Scientist: The target is a DUF2750 domain-containing protein from Pseudomonadota.
Target sequence: MNNMKILNVQSLNQVKRLDYFIRKVTDCEVIWGSYGESGWLLLSDKNGRKIVPFWPEKEFVNEYNVTHQYEYFPKKMDLYYFLDKWINGLTKDKINIAVFPVMGKESIIITPLELKDLLENELEQYE
Starting nanobody, with both chains numbered sequentially from their first residue: QVQLVESGGGLAKPGGSLRLSCVATGTISDINDMGWYRQAPGKDRELVAEISSSGRTDYADSVKGRFTISRDDAKNAVYLQMSDLKSEDTAVYYCNIHAGLGGDSPFSDRDYWGQGTRVTVSS

Predicted structure:
């Protein structure tokens, strides 16, 4: 992916980034997170609620980690593994998902079940 | 405790074949990715092949068309069929499994590594 595509996609508003995320994740059947020595990156909002960020492609994880100076690396996860295991676990732990966060921009924060519904609806179009 | 046991390494001639096996023992659940890495003397460990829980495969360019990865979830096993072996394939091969321990938290998933099995291709 070239630098112009990276800049153009990151310039999208949060709704368009959600659309891009859903299509790319279901097309490739992988989801990207940020992973380090302590495991997967977990953020907190201003109220102390836990949020896990996910991205549609490796390059956007790299951009986010560099900008925040995190000692984390991109790590992919099989989409069906995510749907089967992570959705239920995140729901039980009351952890929401930040979809495609970009420095300096608003991000959609979504419940695991809402994200599952969006992803499964998109997957049905690949019958 | 979870332990990964590799087997099937050894000595081969150029053009030969070997089949590596790796079986996970102990308490392991929710296996995601399984794979093979290798490390030649003086080099960093590199990915050779991996296979996801849905069967999606990824191969290093240097082994495409010669190696085939497969998995058997009933046995918690991953295999690497190596064909058309070259001297450049000489390395210690390590099994890798990304899996959970059966807890509720998604953050309990970990990478597990085998102790390695040596493959030597002598020209």
């Amino acid at each position: 992916m070239n630098n112009m595509k990276i800049l153009n996609v990151q310039s999208l508003n949060q709704v368009k980034r959600l659309d891009y995320f859903i299509r790319k994740v279901t097309d490739c059947e992988v989801i990207w997170g940020s992973y380090g020595e302590s495991g997967w990156l977990l953020l907190s909002d201003k109220n102390g609620r836990k949020i896990v960020p996910f991205w549609p492609e490796k390059e956007f994880v790299n951009e986010y980690n560099v900008t925040h100076q995190y000692e984390y690396f991109p790590k992919k996860m099989d989409l069906y593994y995510f749907l089967d295991k992570w959705i239920n676990g995140l729901t039980k732990d009351k952890i929401n998902i930040a979809v495609f966060p970009v420095m300096g921009k608003e991000s959609i924060i979504i419940t695991p079940l809402e994200l599952k519904d969006l992803l499964e609806n998109e997957l049905e179009q690949y019958e | 405790q979870v332990q990964l046991v590799e087997s099937g390494g050894g000595l081969a001639k150029p053009g030969g074949s070997l089949r590596l096996s790796c079986v996970a023992t102990g308490t392991i659940s929710d296996i995601n990715d399984m794979g093979w890495y290798r490390q030649a003397p003086g080099k960093d460990r590199e990915l050779v092949a991996e296979i996801s829980s849905s069967g999606r495969t990824d191969y290093a360019d240097s082994v495409k068309g010669r190696f085939t990865i497969s998995r058997d979830d009933a046995k918690n096993a991953v295999y690497l069929q190596m064909s058309d072996l070259k001297s450049e394939d000489t390395a210690v091969y390590y099994c890798n499994i990304h899996a959970g321990l059966g807890g509720d938290s998604p953050f309990s998933d970990r990478d597990y590594w085998g102790q390695g099995t040596r493959v030597t291709v002598s020209s």
Every structure here, and every change in binding we discuss, is computed rather than measured. The first design carries two substitutions in the first CDR loop, p.Asn32Asp and p.Asp33Trp. What do the original residues touch, and what happens?

Colleague: In the starting nanobody, Asn32 rests against the target's Tyr81, while Asp33 only grazes the target's Lys76. With both substitutions, the design is predicted to bind far more tightly, so it becomes the incumbent. Asp32 now reaches Met77 as well as Tyr81, and its side chain hydrogen-bonds to the backbone of Asp78. Trp33 lies over Lys76 and Met77. A likely reason is that the broad aromatic ring covers surface that the small aspartate leaves open. Asp32 does sit near the like-charged Asp78, an apparent cost that its hydrogen bond may offset. The two changes come together, so neither can claim the gain alone.

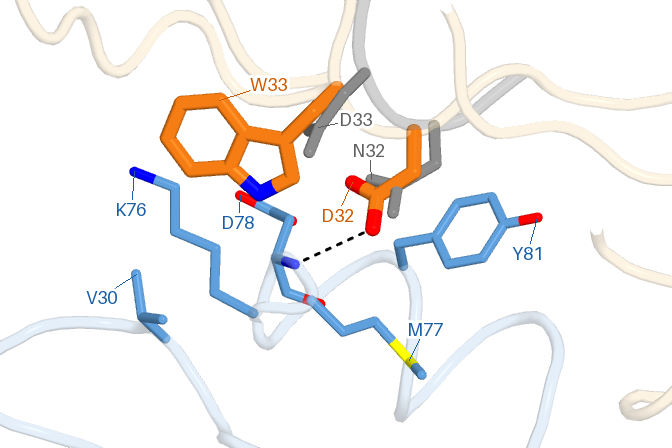
Close-up of p.Asn32Asp and p.Asp33Trp, with the old side chains gray, the new ones orange and the target's residues blue, including Lys76, Met77, Asp78 and Tyr81. Each close-up shows one of several predicted models, with close polar atoms joined by dashes; a bond that most other predictions lack is treated as absent in the text.

Scientist: From that incumbent, the next design pairs p.Asp30Glu with p.Trp33Asp, which restores the original residue at 33. How does it do?

Colleague: Asp30, also in the first CDR loop, holds Tyr81 through a backbone hydrogen bond and forms a salt bridge with the target's Lys85. Trp33 covers Lys76 and Met77. The double variant is predicted to bind far more weakly, and the incumbent stays. The model finds no placement for it that can be trusted, so there are no new contacts to read. Glutamate keeps the negative charge at 30, so the lost tryptophan surface is a plausible cause, though the pair doesn't prove it.

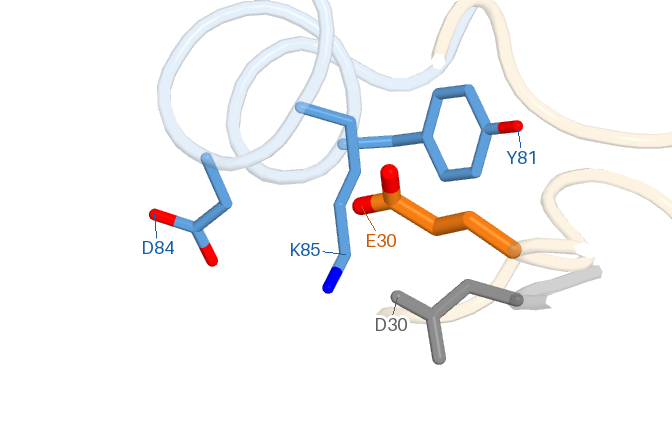
Close-up of p.Asp30Glu, laid onto the earlier design's pose, with target residues Tyr81, Asp84 and Lys85.

Scientist: Now the third CDR loop: p.Asp104Lys together with p.Asp111Pro. What do those aspartates do?

Colleague: Both face lysines on the target. Asp104 makes a salt bridge with Lys92. Asp111 makes one with Lys75, and its backbone also hydrogen-bonds to Tyr35. With both replaced, the design is predicted to bind much more weakly and is set aside. Lys104 finds no steady partner, and Pro111 keeps only a packing contact with Tyr35. Nearby, His98 loses Trp40 and Asp109 loses a hydrogen bond to Tyr81. Charge offers a simple inference: two attractions to lysines are gone, and one becomes a possible repulsion.

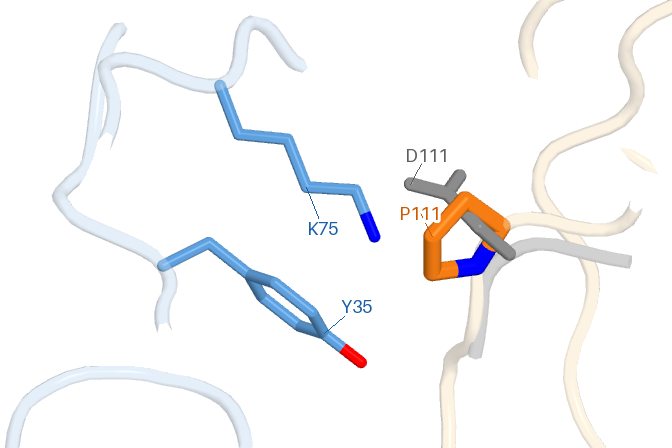
Close-up of p.Asp111Pro, with target residues Tyr35 and Lys75.

Scientist: Back on the incumbent, a single substitution: p.Asp32Phe. Could an aromatic ring use Met77 and Tyr81 better?

Colleague: Asp32 already packs against both and bonds to the backbone of Asp78. With phenylalanine there, the nanobody is predicted to bind far more weakly, and the incumbent holds. This time the loss belongs to one residue. The variant's pose is too uncertain to give contacts, but phenylalanine's side chain cannot form that hydrogen bond, which probably matters more than the extra greasy surface.

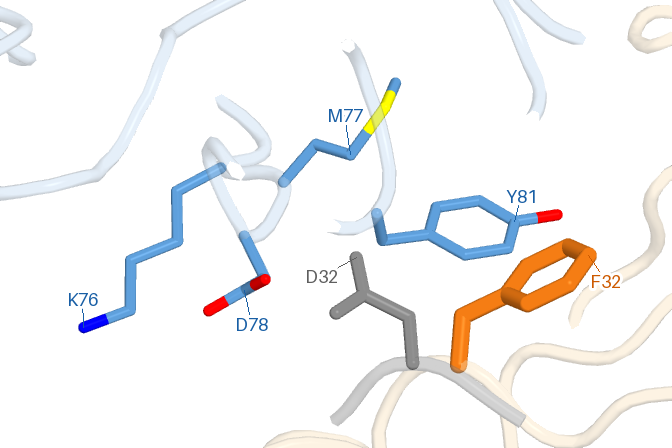
Close-up of p.Asp32Phe, with target residues Lys76, Met77, Asp78 and Tyr81.

Scientist: The next design joins p.Ser54Arg in the second CDR loop with p.Pro106Gly in the third. What is at stake?

Colleague: Ser54 hydrogen-bonds to the target's Asp78, and Pro106 packs against Trp86, Gly89 and Leu90. The predicted binding is about the same, so the incumbent is kept and neither substitution is carried forward. Arg54 lies along Asp78 and Tyr80, while Gly106 makes only slight contact with Lys85 and Trp86. Ser105, Asp109 and Arg110 pick up contacts, whereas Ser52 loses its bond to Asp78 and Phe107 loses Leu90. Gains and losses may simply balance; the pair can't show whether one change hides the cost of the other.

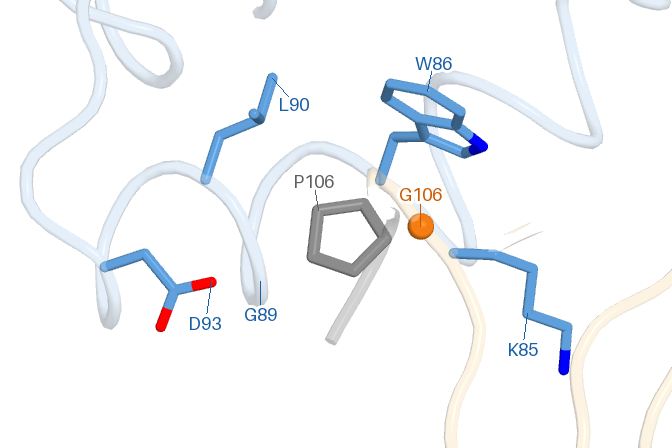
Close-up of p.Pro106Gly, with target residues Lys85, Trp86, Gly89, Leu90 and Asp93.

Scientist: What about p.Ser52Thr and p.Ser54Thr together? Threonine keeps the hydroxyl.

Colleague: In the incumbent, both serines hydrogen-bond to Asp78, and Ser52 packs against it too. Even so, the double threonine design is predicted to bind far more weakly and goes no further. No reliable pose emerges. Since the hydroxyls remain, the added methyl groups may crowd this spot, but the contacts can't confirm that or say which position is responsible.

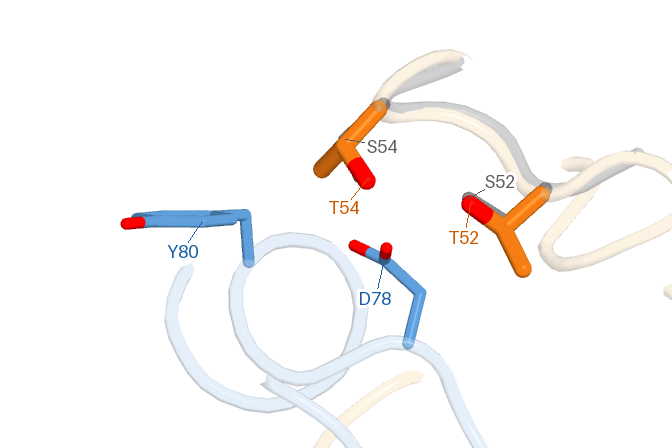
Close-up of p.Ser52Thr and p.Ser54Thr, laid onto the earlier design's pose, with target residues Asp78 and Tyr80.

Scientist: Then a very small change, still in the second CDR loop: p.Asp58Asn. What does Asp58 hold?

Colleague: It makes a salt bridge with the target's Lys76. Asparagine is nearly the same size but uncharged, which makes this a clean test of charge. The design is predicted to bind more weakly, a plain loss though not among the most severe, and the incumbent remains. Asn58 hardly meets Lys76 at all, so the missing negative charge is the likely reason.

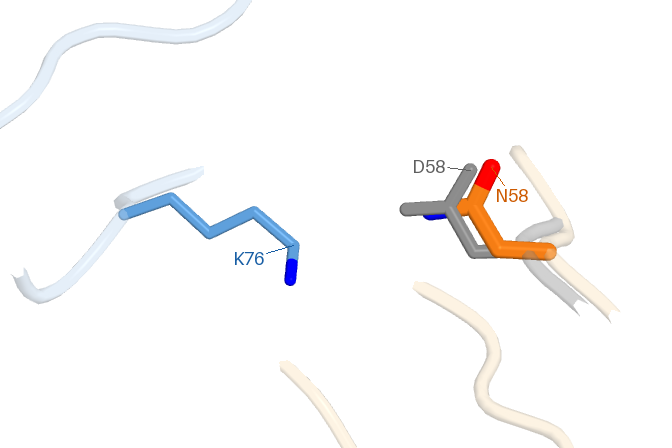
Close-up of p.Asp58Asn, with target residue Lys76.

Scientist: Position 52 comes up again, with p.Ser52Val alongside p.Arg110Lys in the third CDR loop. How does the incumbent respond?

Colleague: Ser52 has its hydrogen bond and packing at Asp78; Arg110 makes only light contact with Tyr35, Ser38 and Gly39. The combined variant is predicted to bind far more weakly, so nothing is carried forward. Its pose can't be trusted. Valine, like threonine, is bulkier than serine, and it also lacks the hydroxyl that bonds to Asp78. Either feature could hurt, but the lysine at 110 shares the suspicion.

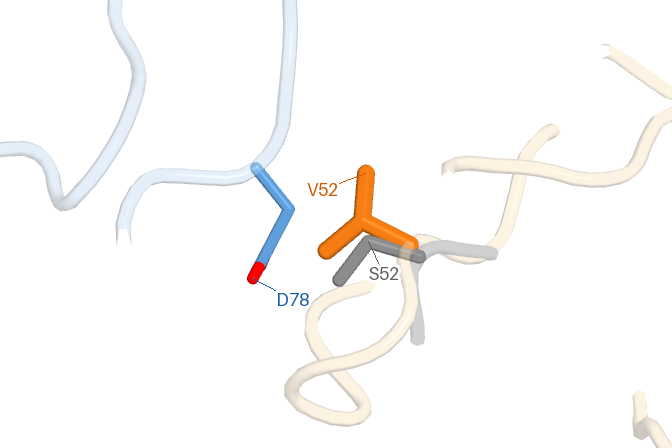
Close-up of p.Ser52Val, laid onto the earlier design's pose, with target residue Asp78.

Scientist: Suppose both lysine-facing acids change at once: p.Asp58Lys and p.Asp111Leu.

Colleague: Asp58 pairs with Lys76. Asp111 pairs with Lys75 and also bonds to Tyr35 through its backbone. Replacing both gives a design predicted to bind far more weakly, and the incumbent stands. No dependable contacts can be read for either new residue. The inference is again about charge: Lys58 would face another lysine, and leucine can't form a salt bridge. How the loss divides between them is unknown.

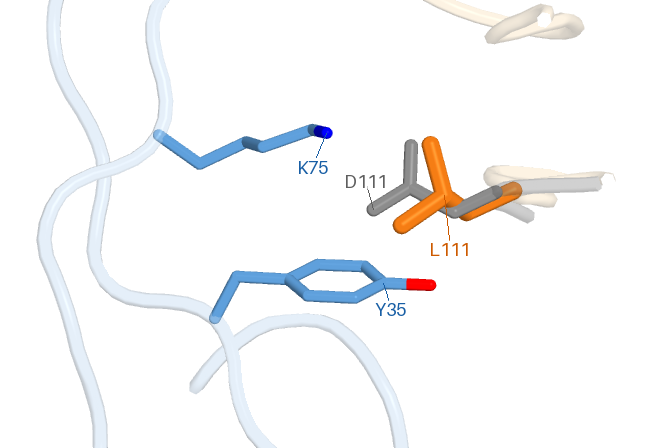
Close-up of p.Asp111Leu, laid onto the earlier design's pose, with target residues Tyr35 and Lys75.

Scientist: Asp32 sits close to Asp78, so a positive charge there sounds attractive. What do p.Asp32Arg and p.Arg110Phe do together?

Colleague: The residues being replaced are Asp32, with its contacts to Met77 and Tyr81 and its bond to the Asp78 backbone, and the lightly touching Arg110. Despite the appealing charge argument, the pair is predicted to bind far more weakly, and the incumbent is unchanged. The model can't place the variant with confidence. Arginine is much larger than aspartate, so the compact site may not admit it, although Phe110 could contribute to the loss.

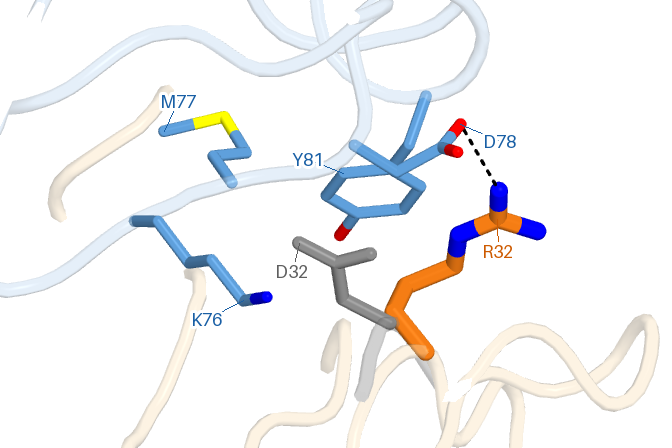
Close-up of p.Asp32Arg, with target residues Lys76, Met77, Asp78 and Tyr81.

Scientist: And two hydrophobic residues in the first CDR loop, p.Asp30Phe with p.Asp32Ile?

Colleague: Asp30 contacts Tyr81 and pairs with Lys85; Asp32 works at Met77, Asp78 and Tyr81. This design, too, is predicted to bind much more weakly and is dropped. Its pose is unreliable. Both new side chains are nonpolar, so neither the salt bridge to Lys85 nor the side-chain bond to the Asp78 backbone can survive. That is a reasonable explanation, but not one that separates the two positions.

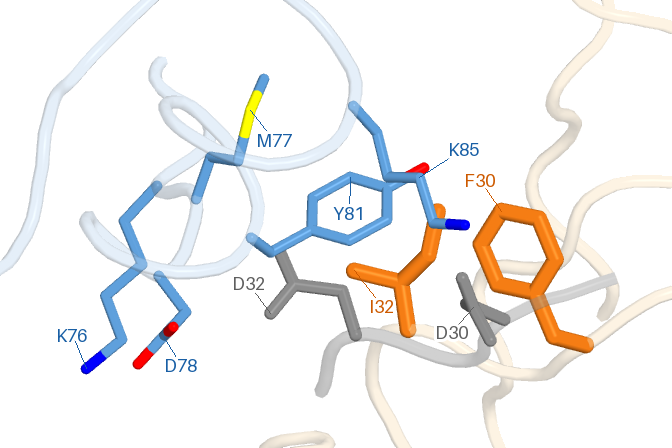
Close-up of p.Asp32Ile and p.Asp30Phe, with target residues including Met77, Asp78, Tyr81 and Lys85.

Scientist: Phe107, in the third CDR loop, hasn't been touched yet. What does p.Phe107Leu do by itself?

Colleague: Phe107 fills a greasy patch on the target formed by Trp40, Leu42, Val52, Trp86, Leu90 and Ile95. With leucine, the nanobody is predicted to bind more tightly, and it becomes the new incumbent. Oddly, Leu107 shows fewer contacts of its own, with Asp93 and Ile95. Around it, Asp104 reaches Lys85, and Ser105 packs on Gly89 and hydrogen-bonds to Asp93, while Asp32, His98 and Pro106 each lose a contact. The contacts don't clearly explain the gain. Perhaps a smaller hydrophobic side chain lets the loop settle better.

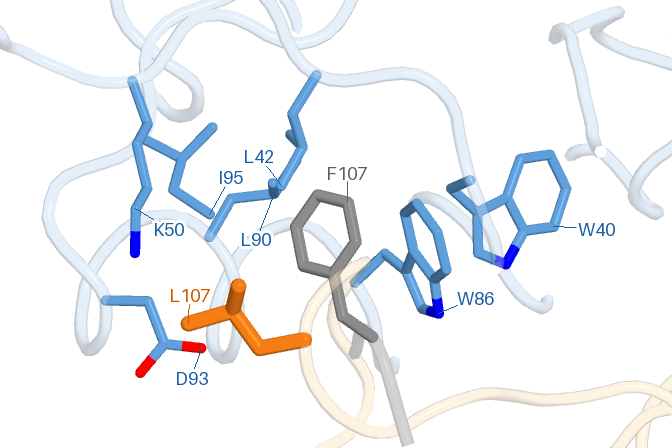
Close-up of p.Phe107Leu, with target residues including Trp40, Leu42, Trp86, Leu90, Asp93 and Ile95.

Scientist: With Leu107 in place, the next design has p.Ser54Trp and p.Ser105Val. What do those serines contribute?

Colleague: Ser54 bonds to Asp78, and Ser105 bonds to Asp93 while resting on Gly89. Changing both yields a nanobody predicted to bind far more weakly, so the Leu107 incumbent stays. The pose is not trustworthy. Neither tryptophan nor valine carries a hydroxyl, and both are bulkier, so lost polar contacts or crowding could be to blame. The pair leaves that open.

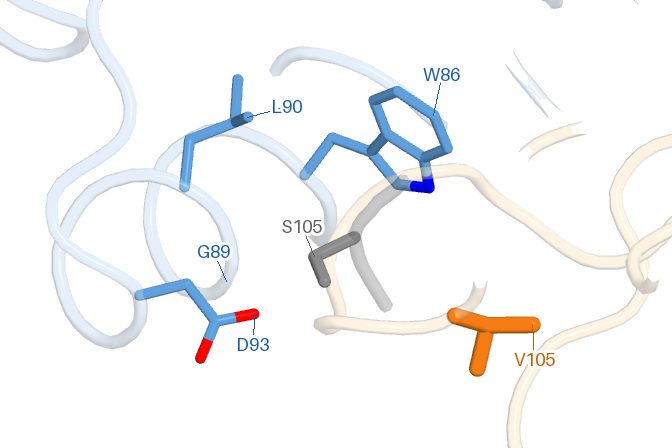
Close-up of p.Ser105Val, laid onto the earlier design's pose, with target residues Trp86, Gly89, Leu90 and Asp93.

Scientist: Next is p.Asp32Val with p.Asp104Pro. Does the picture at 32 change now that the incumbent is different?

Colleague: Asp32 still bonds to the Asp78 backbone and packs on Asp78 and Tyr81, and Asp104 now lies against Lys85. The two substitutions together are predicted to bind far more weakly, and neither is kept. No confident contacts appear. Valine can't supply the side-chain hydrogen bond at 32, which agrees with the phenylalanine result, but Pro104 may also do harm.

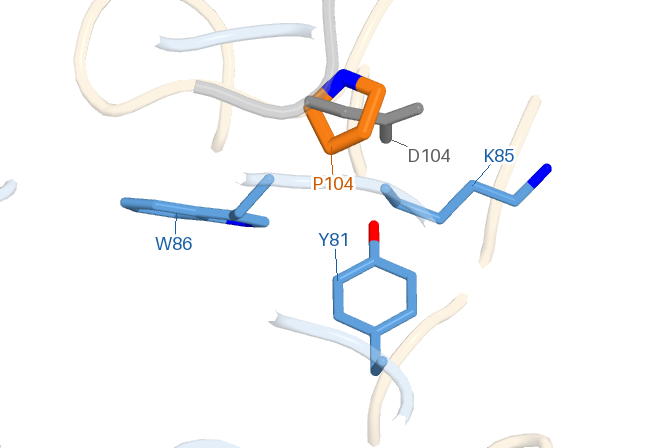
Close-up of p.Asp104Pro, with target residues Tyr81, Lys85 and Trp86.

Scientist: Two more changes in the third CDR loop: p.Ala99Gly and p.Asp109Glu. What are they replacing?

Colleague: Ala99 has no steady contact with the target. Asp109 is busy: it hydrogen-bonds to Tyr81 and Trp86, packs on Trp86, and bonds to Trp40 through its backbone. The new design is predicted to bind more tightly, and both substitutions enter the incumbent. Glu109 keeps the bonds to Tyr81 and Trp86 and now packs on both residues. Gly99 just brushes Tyr81, while His98 gains packing on Tyr35 and a hydrogen bond to Trp40. Glutamate's extra length, with the same charge, may explain the wider reach, but glycine's share is unresolved.

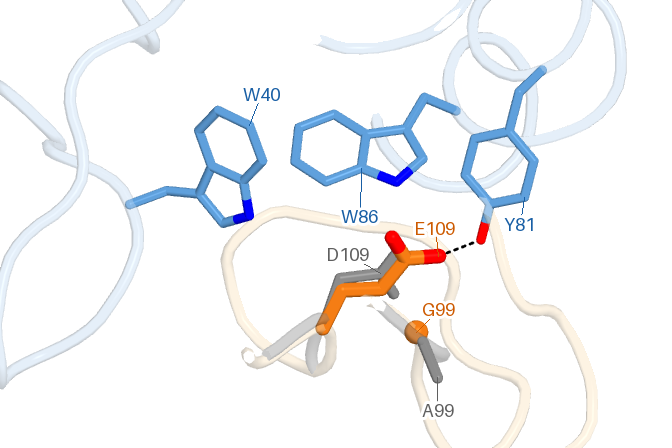
Close-up of p.Asp109Glu and p.Ala99Gly, with target residues Trp40, Tyr81 and Trp86.

Scientist: On top of that, p.Asp30Asn and p.Gly102Ala. Doesn't the first give up a salt bridge?

Colleague: It does: Asp30 pairs with Lys85 and packs on it and Tyr81. Gly102, in the third CDR loop, has no steady contact. Still, the design is predicted to bind more tightly and becomes the incumbent with both substitutions. Asn30 keeps the packing and shows a backbone hydrogen bond to Tyr81, and Asp32 gains packing on Asp78. Ala102 touches nothing steadily. Asparagine's polarity seems sufficient here, but the contacts don't settle why the prediction improves.

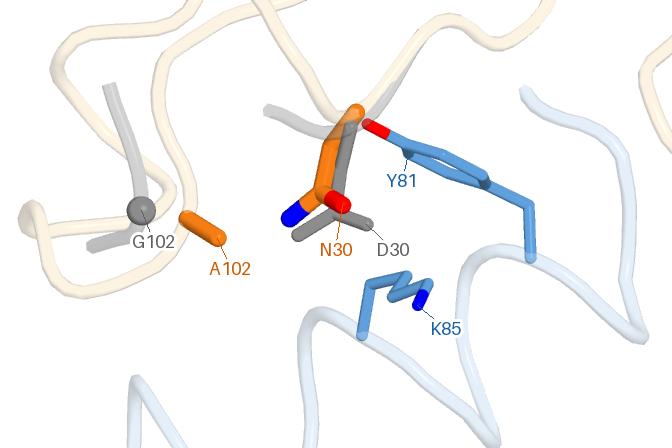
Close-up of p.Asp30Asn and p.Gly102Ala, with target residues Tyr81 and Lys85.

Scientist: Glu109 lies near Tyr81 and Trp86. Would an aromatic residue do better there, as in p.Glu109Trp?

Colleague: Glu109 bonds to both of those residues and packs on them, and its backbone bonds to Trp40. With tryptophan instead, the nanobody is predicted to bind far more weakly, and the incumbent is retained. Trp109 packs on Tyr81 and Lys85, and Asn30 gains a bond to Lys85, but the hydrogen bonds from 109 disappear, as does the one from His98 to Trp40. Tryptophan's bulk apparently can't make up for that lost polar network.

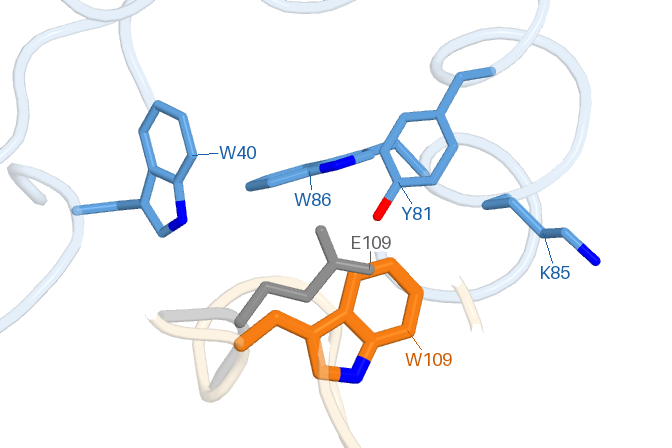
Close-up of p.Glu109Trp, with target residues Trp40, Tyr81, Lys85 and Trp86.

Scientist: So which design ends up best overall?

Colleague: The one with p.Asp30Asn, p.Asn32Asp, p.Asp33Trp, p.Ala99Gly, p.Gly102Ala, p.Phe107Leu and p.Asp109Glu. It is predicted to bind far more tightly than the starting nanobody, and its modelled interface is confident.
Final nanobody: QVQLVESGGGLAKPGGSLRLSCVATGTISNIDWMGWYRQAPGKDRELVAEISSSGRTDYADSVKGRFTISRDDAKNAVYLQMSDLKSEDTAVYYCNIHGGLAGDSPLSERDYWGQGTRVTVSS

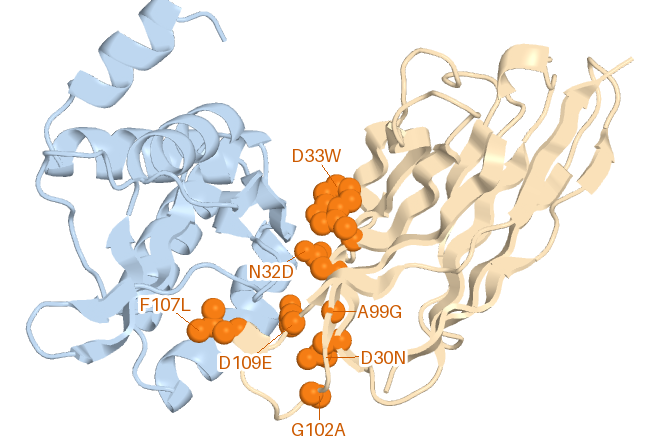
The whole final complex, with the target pale blue, the binder pale orange and the side chains that differ from the start shown as orange spheres.

Scientist: What does this target want from a binder, then?

Colleague: The predictions favor negative charge opposite its lysines. Asp58 facing Lys76 is the clearest case, because asparagine alone weakens the predicted binding. Asp111 facing Lys75 looks similar, but it changes only in pairs. Glu50 also pairs with Lys76, and Arg56 with the target's Glu29, though neither is ever varied.

At 32, keep a compact aspartate that can bond to the Asp78 backbone. Phenylalanine fails there in the predictions on its own, and arginine, isoleucine and valine fail in company. Trp33 suits Lys76 and Met77, though it is never tested alone. Position 30 accepts asparagine beside Tyr81 and Lys85.

Near Asp78, small serines at 52 and 54 are the safer choice. Both designs that alter 52 fall far, while arginine at 54 is tolerated in one pair.

In the third CDR loop, the predictions favor a mid-sized hydrophobic residue at 107. In the final model, Leu107 touches the whole greasy patch from Trp40 to Ile95. They also favor glutamate at 109, bonded to Tyr81 and Trp86, and clearly disfavor tryptophan there. Ser105 and Arg110 add polar contacts to Asp93 and to the backbone of Ser38, but their own importance stays unproven. The broad caution is not to trade a well-placed polar or charged contact for bulk alone.